# Refining a helical minibinder against RimM

The target was RimM from a Marinimicrobia bacterium, a maturation factor that helps assemble the small ribosomal subunit.

Target sequence, which may represent one domain of the protein: MLQDYISIGRITKPHGLKGGLKFFVYNESSIALLNRKKLIVSNKLKKIELRIEELNLKSSSYLIKFFNINDRNDAENYRDFEIYIPRSDLADDGDIFLVDFIECELFFEDKKIGTIVDVVSYSSNNLLKVVSLKNKNHLIPIKKELIKFFDKKNRKLVMQTIEGVLDIC

The starting design was a minibinder of 76 residues: GKSLKEIYRNLISYFKRKGGEAANYRANMVQKFLEAGDKVSRKQIEALWLYLYYAAGDADDEAREALQDFKDYLNQ

Predicted starting complex, target first:
Amino acid sequence: MLQDYISIGRITKPHGLKGGLKFFVYNESSIALLNRKKLIVSNKLKKIELRIEELNLKSSSYLIKFFNINDRNDAENYRDFEIYIPRSDLADDGDIFLVDFIECELFFEDKKIGTIVDVVSYSSNNLLKVVSLKNKNHLIPIKKELIKFFDKKNRKLVMQTIEGVLDIC
Amino acid sequence: GKSLKEIYRNLISYFKRKGGEAANYRANMVQKFLEAGDKVSRKQIEALWLYLYYAAGDADDEAREALQDFKDYLNQ
């Protein structure tokens, strides 16, 4: 488990014949990859540290070349790997990474709802899976405009706008 | 326009047809609002609409239409 790391994107496919790879990042305004020399790539089966040889972030093409990955067959081994960096390298409080909410306590105003245990996707929307103090599961939509306050250090997320709906459930 | 009870029944039917954990959770939530009737405040009804808008508002045209009917009710 990469407890001190955060996923910032995913490798999609090989590019070219000399080991290049296409990728995307979850937050295109993030500077997480600027001047970076290495990162971790991972799937369910393996995790490996790779050294970045070349990085191209032009608007229509996100391309990366790693040292020691020098042909298309080698590059194919990394299709669909997630890209991770250390949490300590996060630069900006304005960027919201959904994985940061896992293990946080969720509040509506001053009312503690429970602990966020997962983030799941449904169609075009992300939902927090929350286990309440009474051990019931709740699925809470998450968007930046619903966040009132997020304290990464103390693992506390305060949300607005849907208070009271859970009282009926 | 449609009544609130009719709006709730349409949403419940829609979510039950979709199935799965998230849709079933939403159907149960709307069902509890239907059962509660006048015991819920206007603010709670608005919170339900907002929850569904963020949880399911872009799912497909049927969801969008049902949620628009709900919003129209709230704007009366």

The site lay toward the target's C-terminus. It included strand residues such as Tyr122, Lys129 and His138 to Pro141, a helical turn carrying Glu145 and Leu146, and the stretch from Thr161 to Cys169, which contains a short helix. The binder faced this surface mainly with its second and third helices.

Each variant was built from the best design so far, called the current lead, and compared with it. All structures and binding effects described here came from computation, and none was measured.

## 1. Asn24→Asp

Placed in the starting design, Asn24→Asp seemed inconsequential for predicted binding. Binder position 24 lay in helix 2, and neither the amide nor the carboxylate that replaced it made a steady contact with the target. The new negative charge probably had nothing nearby to attract or repel, and the starting design remained the lead.

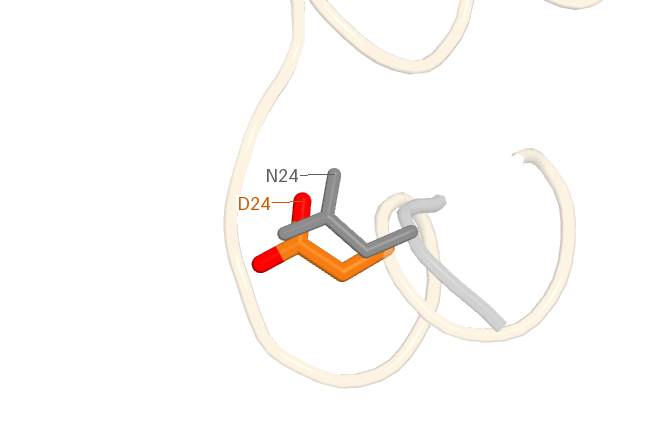
Asn24→Asp, with the old side chain in gray and the new one in orange; target residues, blue in these close-ups, are too distant to appear here. The close-ups each come from a single predicted structure, whose polar contacts are dashed; only those that persist from model to model count as bonds in the text.

## 2. Ala55→Lys

In the Ala55→Lys variant, predicted recognition of the target was far poorer. Ala55, at the end of binder helix 3, had rested against target Pro141 while its backbone formed a hydrogen bond with target Asn125. With lysine there, the binder could not be placed reliably on the target. A long, charged side chain probably could not fit where a methyl group had allowed a close approach. Alanine was kept.

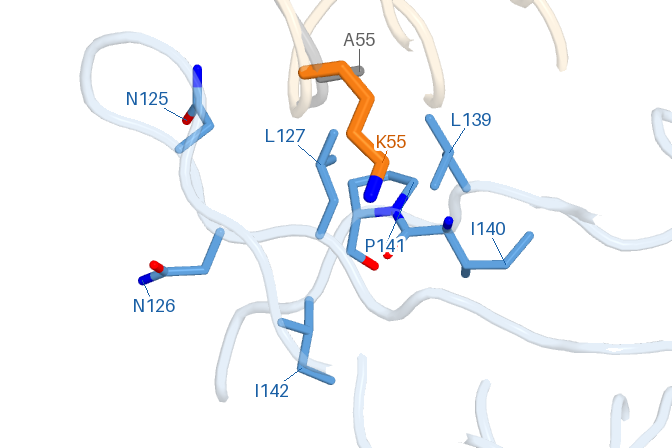
Ala55→Lys laid onto the earlier design's pose, with target residues including Asn125, Leu127, Leu139 and Pro141.

## 3. Glu21→Gln

The modelled interaction of the Glu21→Gln variant lost strength against the current lead. Glu21, in binder helix 2, had formed a salt bridge with target Lys129 and leaned on target Leu139. Glutamine only grazed Lys129. Because the two side chains are nearly the same size, the missing negative charge was the likely cause, and the substitution was dropped.

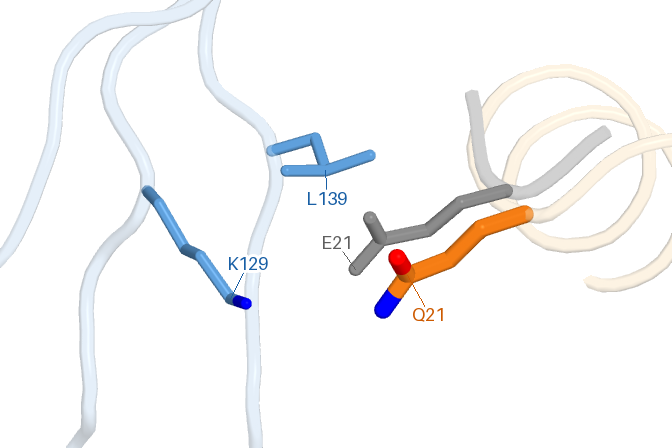
Glu21→Gln beside target Lys129 and Leu139.

## 4. Val40→Ile

The Val40→Ile variant was expected to bind on par with the current lead. Val40, in the binder loop between helices 2 and 3, touched target Ile168, and isoleucine did the same. Both are branched and hydrophobic, and the additional carbon apparently found little more to cover. Valine stayed.

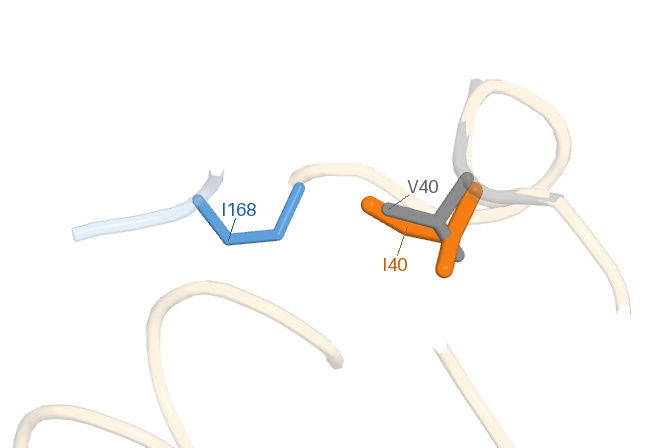
Val40→Ile near target Ile168, with the old binder laid onto the new pose.

## 5. Tyr25→Asn

With Tyr25→Asn in the binder, predicted binding went down. Tyr25, in helix 2, had hydrogen-bonded to target His138 and laid its ring against His138 and Leu139. The asparagine variant gave no dependable pose, so its contacts could not be read. Asparagine can form hydrogen bonds, but it probably lacked the reach and broad surface of tyrosine, which was retained.

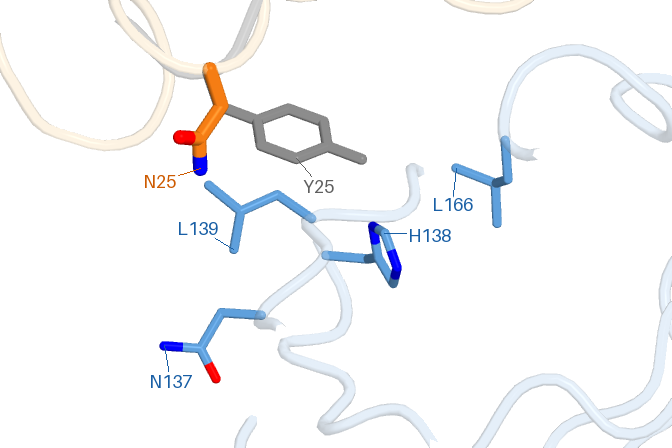
Tyr25→Asn laid onto the earlier design's pose, with target Asn137, His138, Leu139 and Leu166.

## 6. Tyr54→Thr

Against the target, the Tyr54→Thr form was predicted to perform worse than the current lead. Tyr54, in binder helix 3, had spread across target Pro141, Lys143, Glu145 and Leu146. The shorter threonine reached only Pro141 and Lys143. The backbone of binder Ala56 gained a hydrogen bond to target Asn125, but this apparently did not make up for the ring, and the variant was set aside.

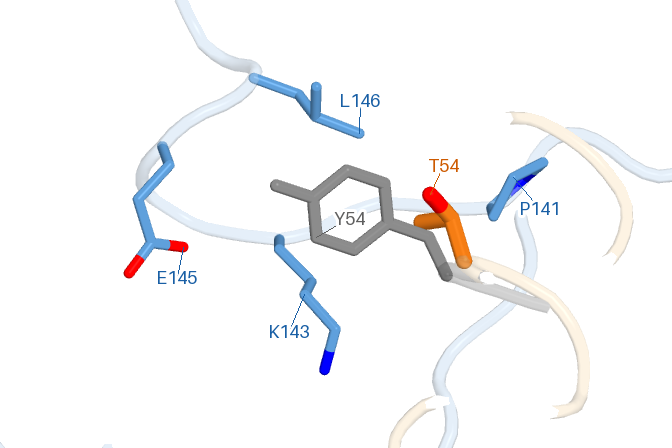
Tyr54→Thr with target Pro141, Lys143, Glu145 and Leu146.

## 7. Lys43→His

Lys43→His appeared to make little difference to computed binding. Neither residue at this position in binder helix 3 engaged the target steadily. Elsewhere, binder Lys32 came close to target Lys136, a pairing of like charges that carried no evident overall penalty. The lead was unchanged.

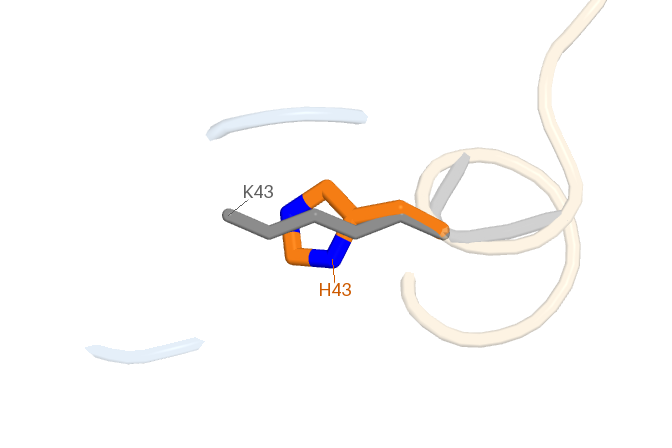
Lys43→His, with the old binder laid onto the new pose and no target residue near enough to draw.

## 8. Trp49→Tyr

In the Trp49→Tyr variant, modelled recognition of the target was better. Neither aromatic residue made a steady target contact from this position in binder helix 3, so the contacts did not explain the gain. The smaller ring might have helped the helix settle within the binder, though that is conjecture. This variant became the current lead.

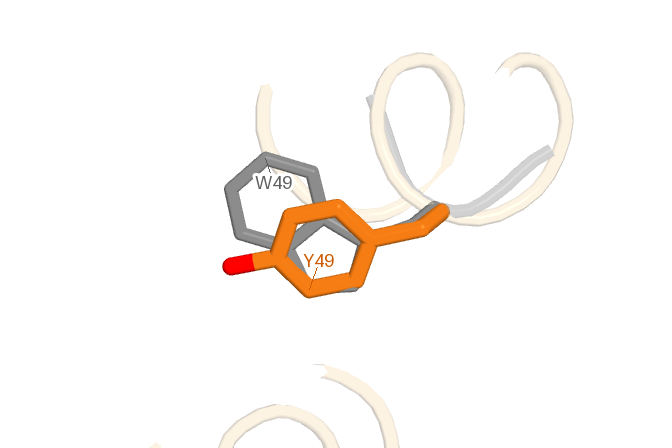
Trp49→Tyr, with no target residue close enough to be shown.

## 9. Glu21→Pro

The predicted interaction of the Glu21→Pro variant was weaker than that of the current lead. The salt bridge to target Lys129 disappeared, and the proline merely brushed target Leu139. Proline also constrains the backbone, but glutamine had already fared worse without doing so. The simplest inference from both variants was that binder position 21 needed its charge, and glutamate was kept.

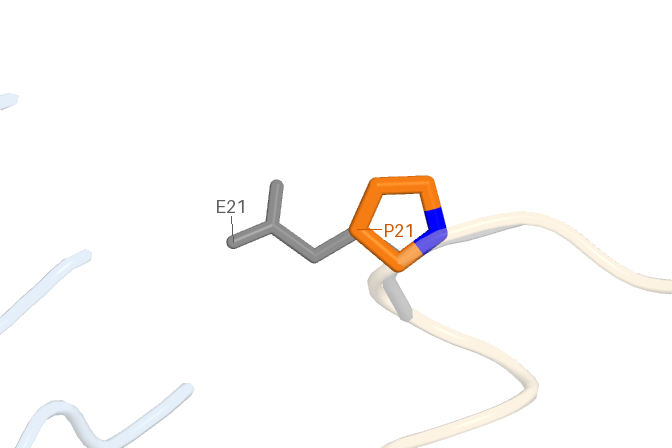
Glu21→Pro, with the old binder laid onto the new pose and no target residue within drawing distance.

## 10. Tyr54→Trp

The Tyr54→Trp variant was expected to bind more weakly than the current lead. Tryptophan touched target Pro141, Lys143, Glu145 and Leu146 just as tyrosine had, and the backbone of binder Ala56 again gained a hydrogen bond to target Asn125. The contacts therefore did not account for the decline. The larger ring system may have fitted the same surface less comfortably, and it was not adopted.

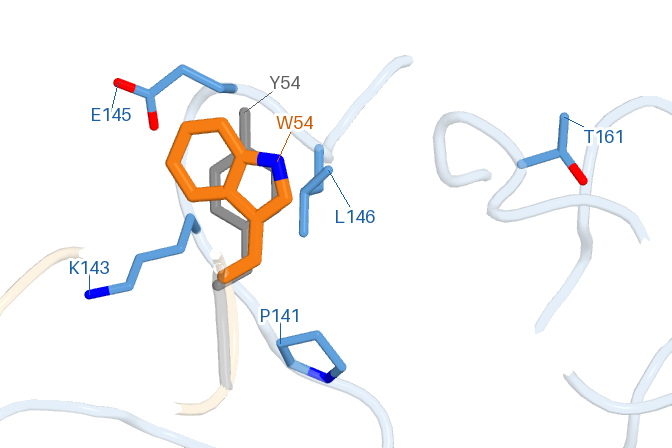
Tyr54→Trp among target Pro141, Lys143, Glu145, Leu146 and Thr161.

## 11. Tyr54→Gln

When Tyr54→Gln was made, computed binding fell sharply. Of the tyrosine's target partners, glutamine kept only Pro141. The losses also extended elsewhere, as binder Glu21 left target Leu139 and binder Ala47 left target Ile162. Together with the threonine and tryptophan results, this suggested that the patch suited a flat ring of tyrosine's particular size and shape. Tyr54 stayed in the lead.

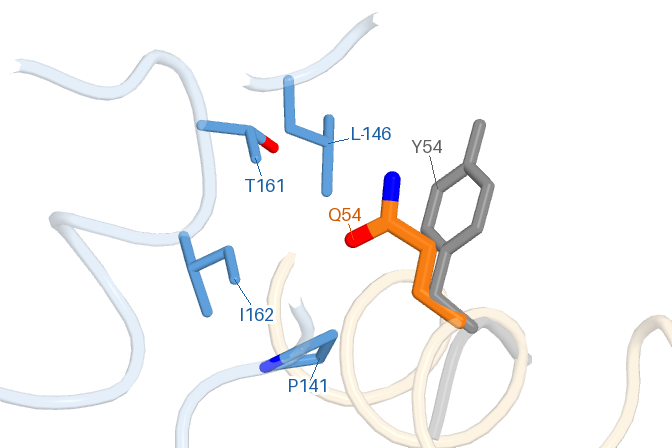
Tyr54→Gln with target Pro141, Leu146, Thr161 and Ile162, the old binder laid onto the new pose.

## 12. Ala22→Gly

The Ala22→Gly form performed worse than the current lead in the prediction. The methyl group of Ala22, in binder helix 2, had sat against target Tyr122, whereas glycine made only glancing contact with Tyr122 and Leu139. Glycine removes hydrophobic surface and also favors helices less than alanine does, so either effect could have contributed. Alanine was retained.

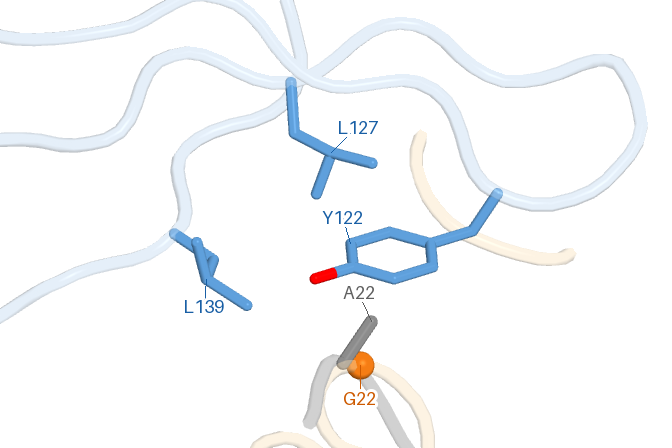
Ala22→Gly near target Tyr122, Leu127 and Leu139.

## 13. Phe33→Met

Introduced into the current lead, Phe33→Met seemed unfavorable to predicted binding. Phe33, in binder helix 2, had covered both Val165 and Ile168 on the target's C-terminal helix. Methionine held on to Ile168 but lost Val165. Although it is also hydrophobic, its slender, flexible chain probably spanned this patch less well than a rigid ring, and the substitution was not carried forward.

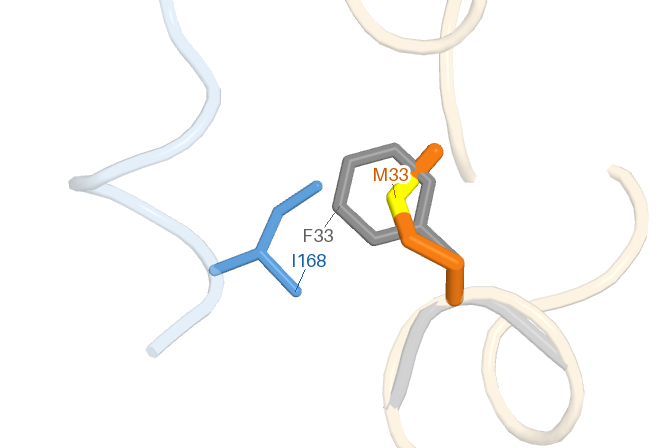
Phe33→Met beside target Ile168, with the old binder laid onto the new pose.

## 14. Met29→Leu

In the Met29→Leu variant, predicted recognition of the target was far better. Met29, in binder helix 2, had lain against target Val165 and Cys169, while leucine made only light contact with Val165, Leu166 and Cys169. Elsewhere, binder Tyr51 gained contact with target Ile140, and binder Gln44 lost contact with target Ile168.

These shifts did not readily explain so large a gain. Leucine is more compact and less flexible than methionine, and it may have let the neighboring side chains sit better on this hydrophobic surface. The variant became the current lead, carrying both Tyr49 and Leu29.

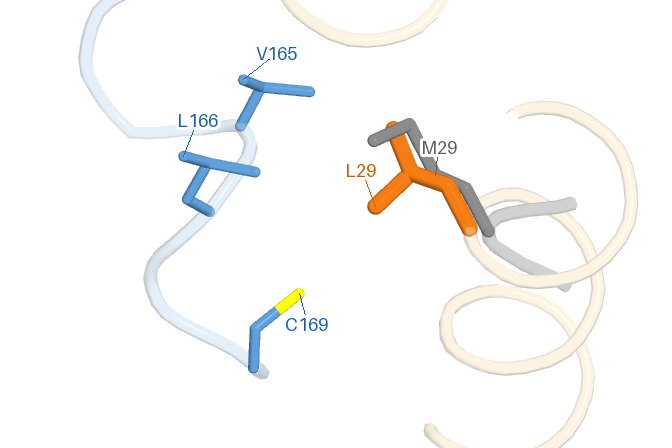
Met29→Leu facing target Val165, Leu166 and Cys169.

## 15. Ala56→Lys

The modelled interaction of the Ala56→Lys variant kept about the strength of the current lead. Ala56, in the binder loop after helix 3, had only skimmed target Asn125. Lysine formed a backbone hydrogen bond with that residue, and binder Lys18 came to rest on target Tyr122, without a clear net benefit. Unlike neighboring position 55, this position apparently had room for a long, charged side chain. The lead kept alanine.

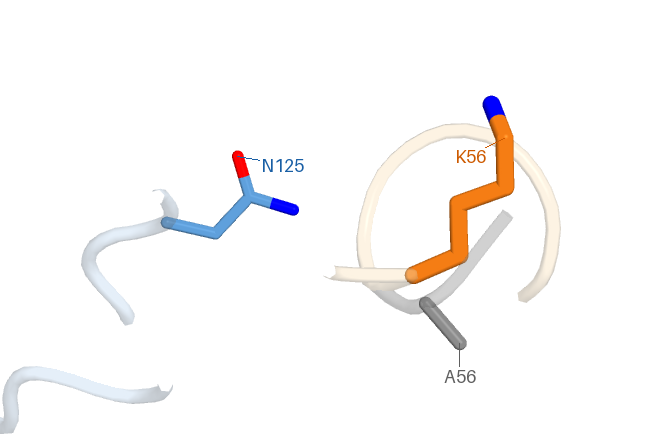
Ala56→Lys next to target Asn125.

## 16. Ala47→Ser

The Ala47→Ser variant was predicted to show weaker binding than the current lead. Ala47, in binder helix 3, had nestled against target Ile162 and Val165. Serine kept those neighbors and added Gly164, while binder Leu29 settled onto target Val165 and binder Tyr51 lost target Ile140. A plausible cost was placing a hydroxyl group in greasy surroundings without a hydrogen-bond partner on the target. The substitution was discarded.

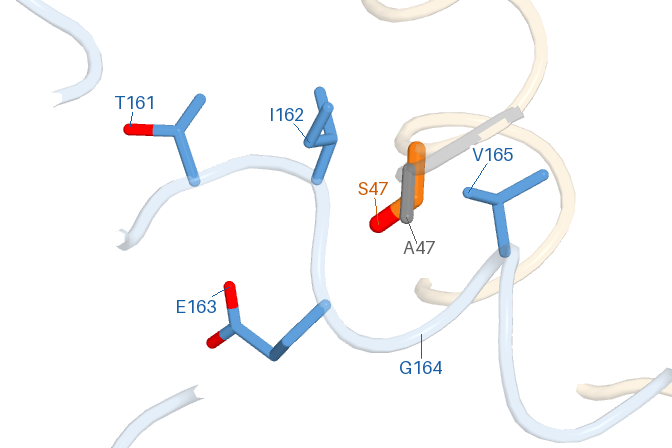
Ala47→Ser with the target segment from Thr161 to Val165.

## 17. Arg26→Met

With Arg26→Met in the binder, predicted binding went up. Arg26, in helix 2, had made no steady target contact, whereas methionine lay against target Tyr122. Binder Phe15 and Ala23 also met that tyrosine, and Leu29 closed onto target Val165. In exchange, binder Glu21, Leu50 and Tyr51 lost contact with target Leu139, Thr161 and Ile140, respectively.

Methionine's sulfur and nonpolar chain pair well with aromatic rings, and the small cluster that formed around Tyr122 probably outweighed the losses. The substitution was carried forward.

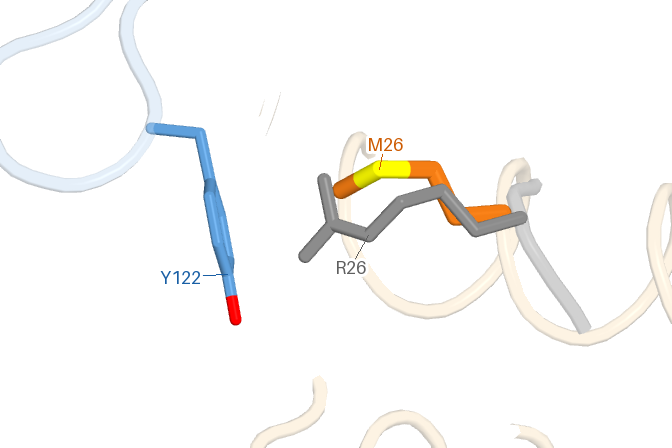
Arg26→Met alongside target Tyr122.

## The final design

The best design overall carried Arg26→Met + Met29→Leu + Trp49→Tyr. Its predicted binding was far better than that of the starting design, and its interface was modelled with confidence.

Final sequence: GKSLKEIYRNLISYFKRKGGEAANYMANLVQKFLEAGDKVSRKQIEALYLYLYYAAGDADDEAREALQDFKDYLNQ

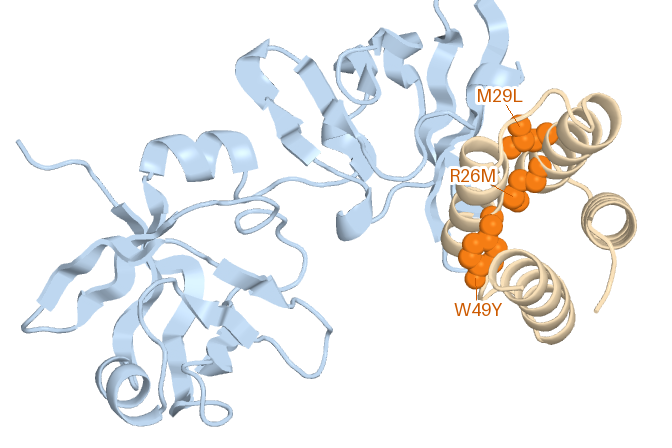
The whole final complex, with the target in pale blue, the binder in pale orange and the side chains that differ from the start as orange spheres.

## What this target wants from a binder

The predictions favored a largely hydrophobic interface with well-placed polar contacts. Along the target's strands, they favored an acidic side chain at binder position 21 to pair with Lys129, and tyrosine at 25 to cover His138 and Leu139 while hydrogen-bonding to the histidine. Target Tyr122 was best served by nonpolar neighbors, including alanine at binder position 22 and methionine at 26.

Around target Ile162, Val165 and Ile168, the preferred binder residues were leucine at 29, phenylalanine at 33 and alanine at 47, with valine or isoleucine about equal at 40. Near target Pro141, the predictions favored tyrosine at binder position 54 and a small residue at 55. Binder Tyr51, which hydrogen-bonded to the backbone of target Leu139, also belonged to the final interface, as did Lys32, Leu48 and Asp58, but none of these was varied. Away from the target, tyrosine was preferred to tryptophan at binder position 49, while 24 and 43 tolerated the substitutions tried, as did 56 at the interface's edge.

The predictions argued against removing the charge at 21, replacing the rings at 25, 33 or 54 with the alternatives tried, stripping the methyl group from 22, adding polarity at 47 or crowding 55 with a long, charged side chain. Extra contacts did not reliably improve computed binding, and the fit of each side chain to its surroundings appeared to matter more.